Mutating a two-helix minibinder against a MarR family regulator

The target is a MarR family DNA-binding transcriptional regulator from Bacillales, or possibly one domain of it: MLLKEMDQAFTAAVSIGCTKLEILHHLHQNTELSQLELQRLLGLDGAAVTRHLKQLKQQQLISSRKQDQDKRFTLVSLTDIGKEELWKRTLKRRQFMEEMTSELSDSDIAALHTFIDRISDKIQ

The starting binder has 84 residues: NSGSGGEGRREAEKALLKAILQFLREFIEFRRVNREFKEARKRVKEEGEEGLEELEETESEFIEAFIQFFKAFEQVEEAAEAVQ

In silico complex, binder last:
Amino acid sequence: MLLKEMDQAFTAAVSIGCTKLEILHHLHQNTELSQLELQRLLGLDGAAVTRHLKQLKQQQLISSRKQDQDKRFTLVSLTDIGKEELWKRTLKRRQFMEEMTSELSDSDIAALHTFIDRISDKIQ
Amino acid sequence: NSGSGGEGRREAEKALLKAILQFLREFIEFRRVNREFKEARKRVKEEGEEGLEELEETESEFIEAFIQFFKAFEQVEEAAEAVQ
């Protein structure tokens, strides 16, 4: 019950999925990355990365090119549409955050932190 | 299958608890980063362009915190399925 409600809220805030959002974020921070670099950053195999990149390219969120000197290297970068997707959906992510945190005081957070630490110590 | 799953279920329940605790840690971090972003946005309204670089940095931190929060939630979902 609770997990289903949270899944619906996360889906509304992200829409493209967490892995694709992570890819866009890395490309924003690094301008251009190879598929191999994305595999390392994501901890995913080549087939999984290729599948995500194909979907992002079909949505016009990224572009790719092969390096002239070595066609093993596919280089990936954000398009202007991809930058807008990363950025414009930030509003929905902020709305989700505010809905999740709006009723919690600083003392509630401090108590939660203490609770987490105590439980974590017991399950080691 | 419950007998064989007895030991596996206990490990799955431990993994679920660990995932929940990590999700709550990411929730706390997410709240902190959101507060910094709101303060950075305020400074842009008051100071104009001088605050824009700080706003960009806090926006990048916000996106990263959101990704980590979402990943932690996905780990809770996966661990919860393993307990069923």

The site is mostly helical. The binder's first helix lies along a largely hydrophobic stretch of the target that includes M97, I109, L112, I116 and I123. Its second helix covers target residues M6, F10, V14 and L21 and reaches across to W87 and R93. The starting design serves as the current lead until a variant beats it. All structures and binding effects here are computed rather than measured, so they may be mistaken.

1. E59Y leaves the modelled interface about as good as before. The glutamate on the binder's second helix rests against target W87. Tyrosine keeps that contact, hydrogen bonds to the W87 backbone and extends to target H28, L86 and T90. Other contacts fall away, including the hydrogen bond from binder S60 to target Q29, which may offset the gain. The mutation is not kept.

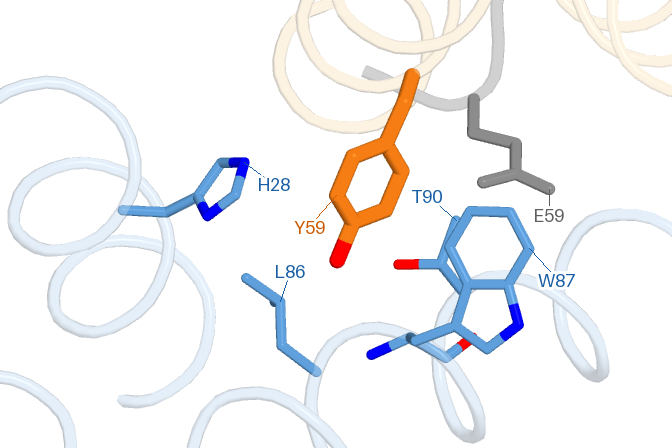
Binder mutation E59Y, with the old side chain in gray, the new one in orange and target residues H28, L86, W87 and T90 in blue. The close-ups each come from a single predicted structure, whose polar contacts are dashed; the description keeps to bonds found in a majority of the models.

2. I67T/A80W gives a poorer predicted binder. Binder I67 sits against target L21, E22 and H25, while binder A80 only grazes target L3. The pair makes one side chain smaller and more polar and the other far bulkier. The variant cannot be placed reliably on the target, and either change could be responsible.

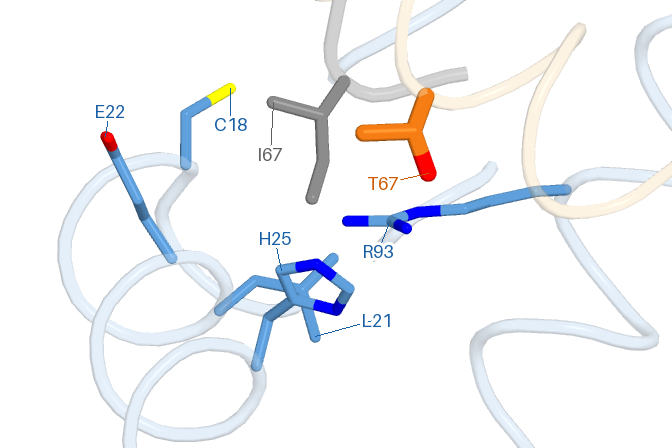
I67T among target residues C18, L21, E22, H25 and R93.

3. With E74M, predicted binding holds steady. Methionine settles against target C18, which the glutamate hardly reaches. Extra nonpolar contact at this spot seems to be worth little, and the binder keeps E74.

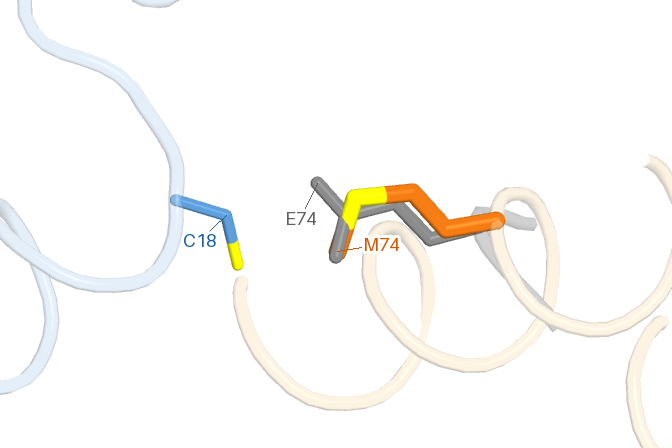
E74M beside target C18.

4. I28K/R35V makes the modelled interface deteriorate sharply. On the first helix, binder I28 nestles among target I109, L112 and H113, and binder R35 forms a salt bridge with target D106. There is no trustworthy model of the new contacts. Putting a charge into a hydrophobic patch and removing a salt bridge could both be costly, and this round cannot separate them.

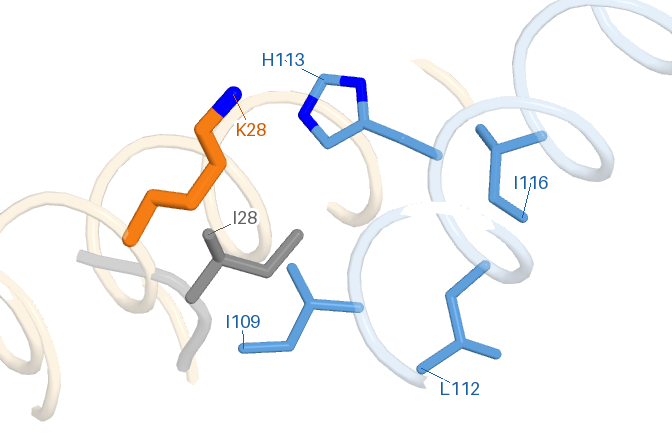
I28K with target I109, L112, H113 and I116.

5. L21W is a much poorer predicted binder. The binder's leucine fits against I116, I119 and S120 on the target's last helix. Tryptophan is probably too large to lie between the helices, although the variant's placement is too uncertain to show a clash.

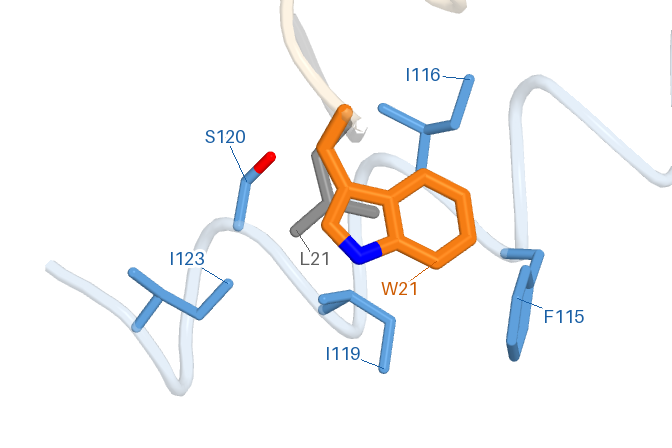
L21W facing target F115, I116, I119, S120 and I123.

6. The modelled interface deteriorates with F27Y. Binder F27 lies against target M100, T101 and L104. Tyrosine adds just a hydroxyl, but burying one without a hydrogen bond partner is expensive. That is a plausible cause in these mostly nonpolar surroundings, with no dependable structure to confirm it.

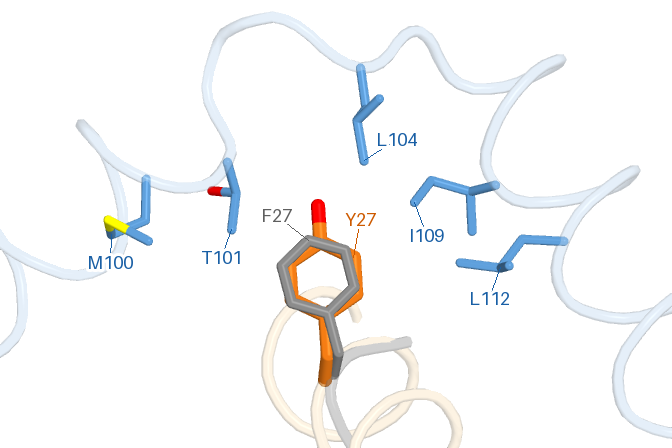
F27Y near target M100, T101, L104, I109 and L112.

7. I67V yields a poorer predicted binder. Valine is one carbon short of the isoleucine that meets target L21, E22 and H25. Slightly thinner packing may matter in the starting design, but the variant's own contacts remain unresolved.

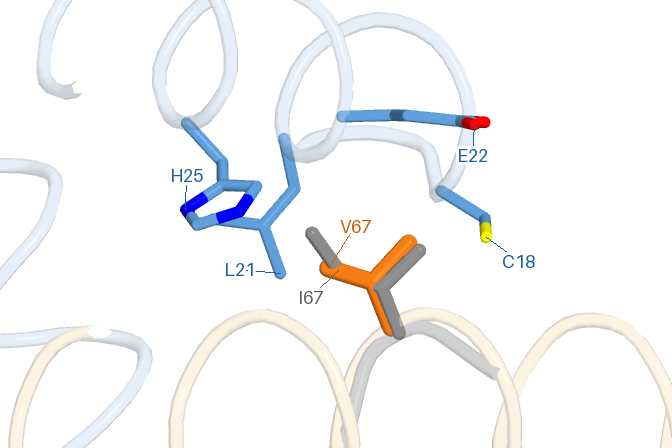
I67V alongside target C18, L21, E22 and H25.

8. R25M causes the modelled interface to deteriorate. Binder R25 leans on target I116 and hydrogen bonds to target S120. Methionine offers a long nonpolar chain but cannot donate that bond, which may account for the decline, though the model gives no firm arrangement. The starting design is still the current lead.

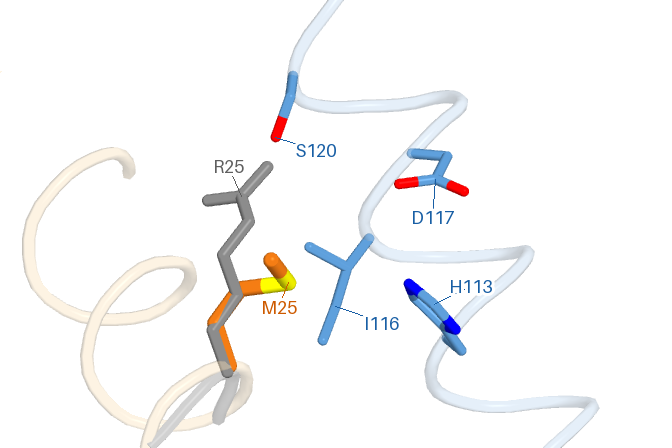
R25M opposite target H113, I116, D117 and S120.

9. I28L is a better predicted binder and becomes the current lead. Leucine touches the same target residues as isoleucine, I109, L112 and H113, so the contacts alone do not explain the gain. Moving the side chain's branch one carbon farther from the backbone may improve the fit, and leucine also tends to suit helices better.

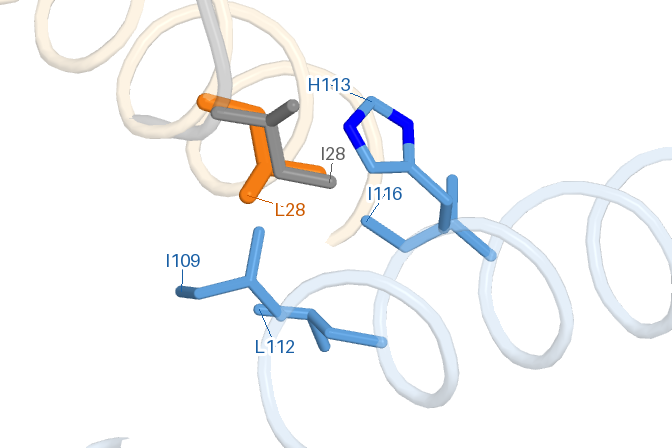
I28L against target I109, L112, H113 and I116.

10. With R31Y/E59Y, the modelled interface improves, and both mutations are carried forward. Binder Y31 keeps the arginine's contacts with target T101 and I109, while giving up M97 and the salt bridge to D106. Binder Y59 again spreads from target W87 to H28, L86 and T90 and bonds to the W87 backbone. Since E59Y alone makes little difference in round 1, the benefit may come from Y31 or from the combination, but R31Y is not tested separately.

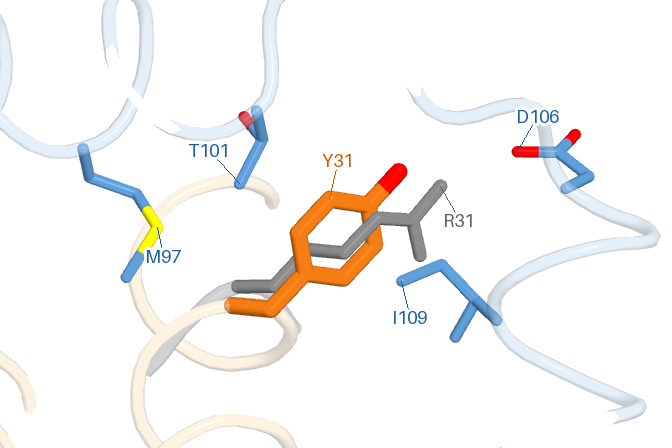
R31Y with target M97, T101, D106 and I109.

11. F30L produces a better predicted binder, which takes over as the current lead. Both side chains rest on target M97. Elsewhere, binder K38 gains a salt bridge to target E98, while some packing is lost, including that of binder F27 on target M100. An aliphatic side chain may be easier to accommodate beside M97 than a rigid ring.

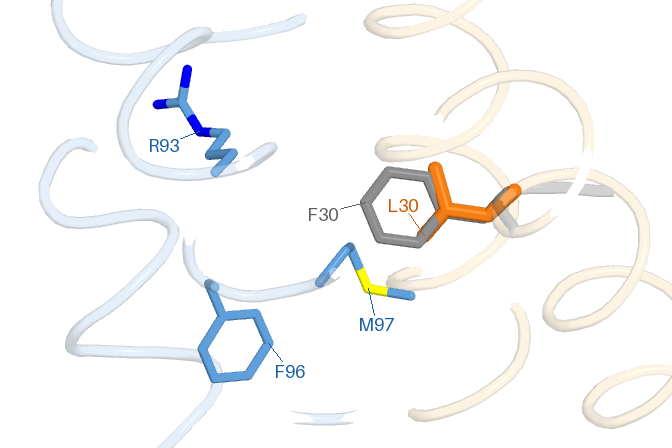
F30L near target R93, F96 and M97.

12. L30M makes no appreciable difference to the modelled interface, so leucine stays. Methionine keeps the contact with target M97, and binder N34 and F66 now touch that residue too. The tie fits the idea that this position prefers an aliphatic chain to a ring without demanding one exact shape.

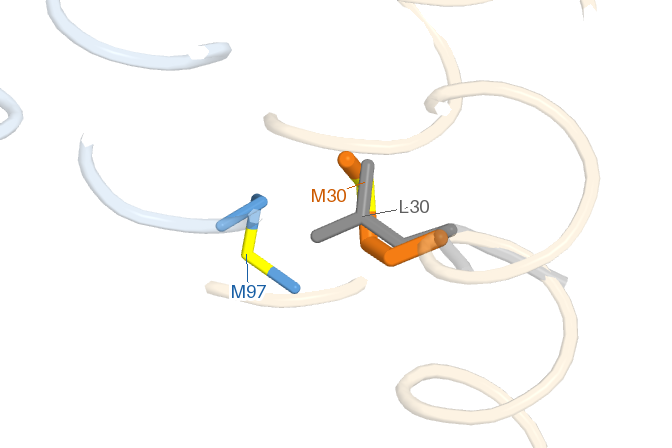
L30M next to target M97.

13. I63T is on a par with the current lead as a predicted binder and is not adopted. Isoleucine on the second helix touches target L21, H25, L86 and T90, whereas threonine retains only H25. Either that packing contributes little, or new contacts from binder F62 and F66 to target M97 may make up for it.

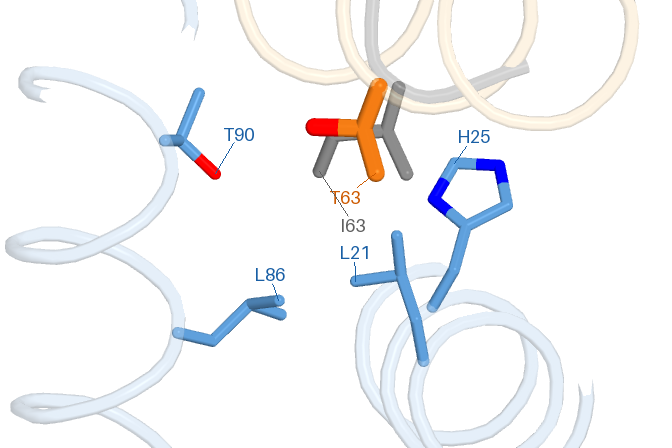
I63T among target L21, H25, L86 and T90.

14. I67V, now made in the current lead, leaves predicted binding essentially level. Valine stays against target E22 and loses target L21, and the binder keeps its isoleucine. The same mutation is harmful in round 7, so its effect depends on the rest of the design. Perhaps the mutations adopted since then let the interface absorb a small loss.

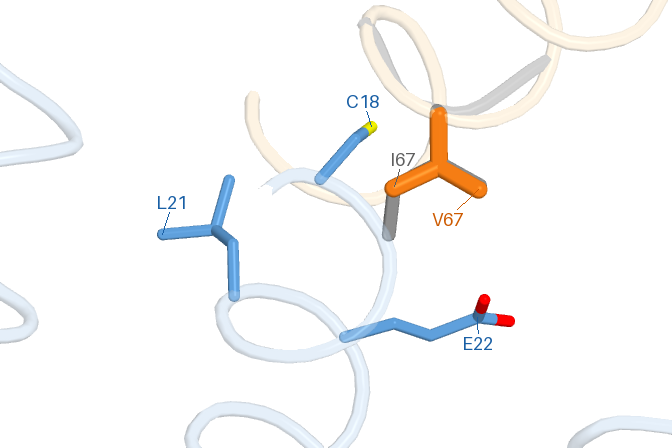
I67V beside target C18, L21 and E22.

15. After L55I, the modelled interface deteriorates. Binder L55, on the second helix, lies against target W87, which isoleucine scarcely brushes. Binder F70 also loses touch with target V14. Branching closer to the backbone seems to pull bulk away from the tryptophan, so leucine is retained.

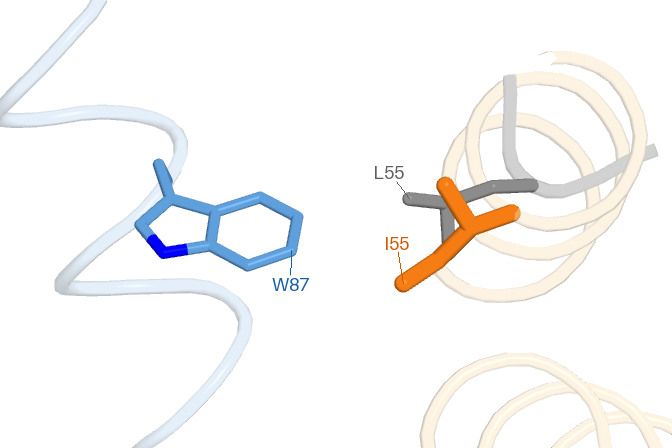
L55I and target W87.

16. F66W makes a better predicted binder and joins the current lead. The phenylalanine on the second helix contacts target V14 and R93. Tryptophan keeps both and adds target F96 and M97, although binder F70 slips away from V14. The larger ring system appears to fill available space where separate parts of the target chain meet.

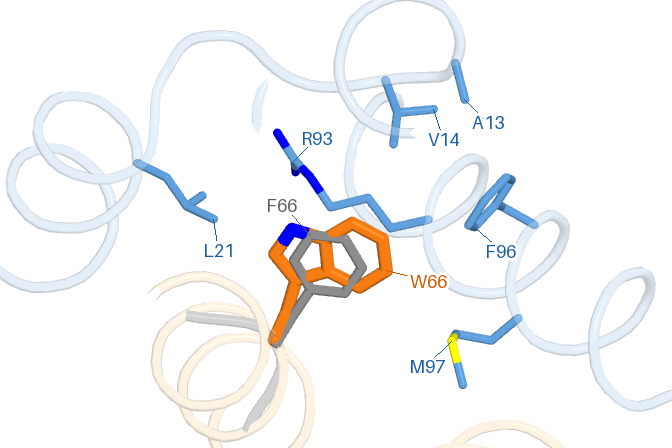
F66W surrounded by target A13, V14, L21, R93, F96 and M97.

17. I63H results in a poorer predicted binder and is dropped. Histidine keeps isoleucine's contacts with target H25 and L86, loses target L21 and hydrogen bonds to target T90 and R93. Meanwhile, binder Y59 loses its bond to the backbone of target W87. Because polar threonine is tolerated here, the ring's size or shape is a likelier problem than polarity alone.

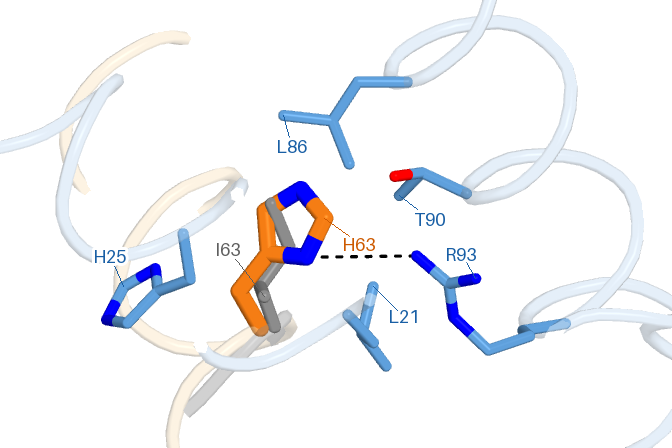
I63H with target L21, H25, L86, T90 and R93.

18. Under L17F/F37I, the modelled interface deteriorates, and neither mutation is kept. Binder F17 adds target I119 to the leucine's contact with I123. Farther along the first helix, binder F37 spans target W87, T90, L91 and R94, but isoleucine reaches only R94, and binder L55 also loses W87. Thinner packing around W87 is a reasonable suspect, though the two mutations cannot be judged apart.

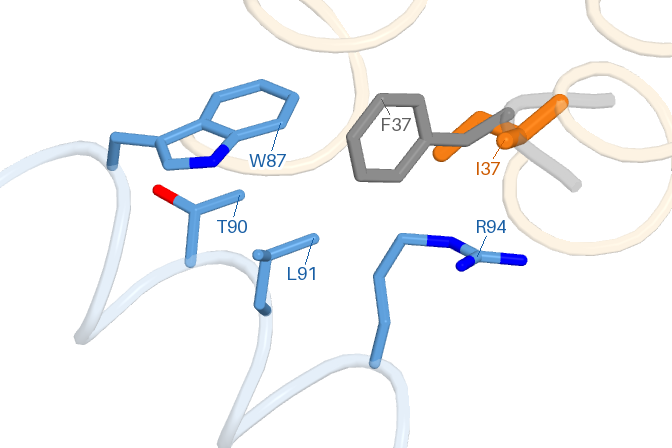
F37I facing target W87, T90, L91 and R94.

The best design overall is the one from round 16, a far better predicted binder than the start, carrying I28L/F30L/R31Y/E59Y/F66W: NSGSGGEGRREAEKALLKAILQFLREFLELYRVNREFKEARKRVKEEGEEGLEELEETYSEFIEAWIQFFKAFEQVEEAAEAVQ

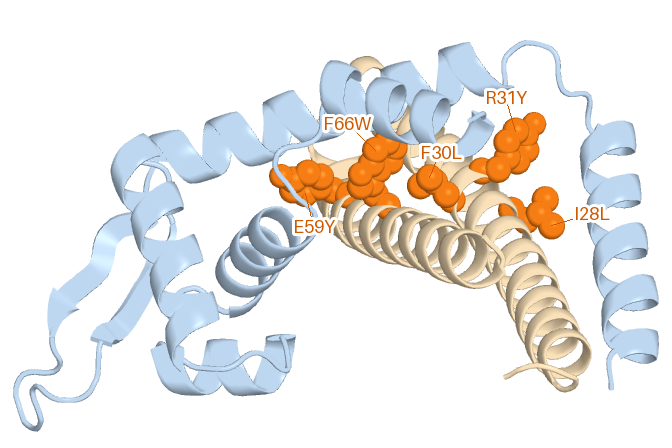
The whole final complex, with the target in pale blue, the binder in pale orange and side chains that differ from the start as orange spheres.

The predictions favor a binder with a broad, closely fitted hydrophobic face. On its first helix, that means L21 against target I119 and I123, F27 against target L104, and L28 in the patch around target I109 and L112. Binder position 30 suits leucine or methionine beside target M97, and binder R25 supplies a hydrogen bond to target S120.

On the second helix, the predictions favor tryptophan at position 66, reaching from target V14 to F96 and M97. Binder L55 covers target W87 together with binder F37 and Y59, though the tyrosines at 31 and 59 are supported only as a pair. Binder position 63 accepts isoleucine or threonine, and isoleucine is the safer choice at 67.

The binder substitutions predicted to hurt are tryptophan at 21, methionine at 25, tyrosine at 27, isoleucine at 55 and histidine at 63, along with the pairs I28K/R35V, I67T/A80W and L17F/F37I. Added contacts do not reliably improve the modelled interface, and the shape of each side chain appears to matter as much as its hydrophobicity.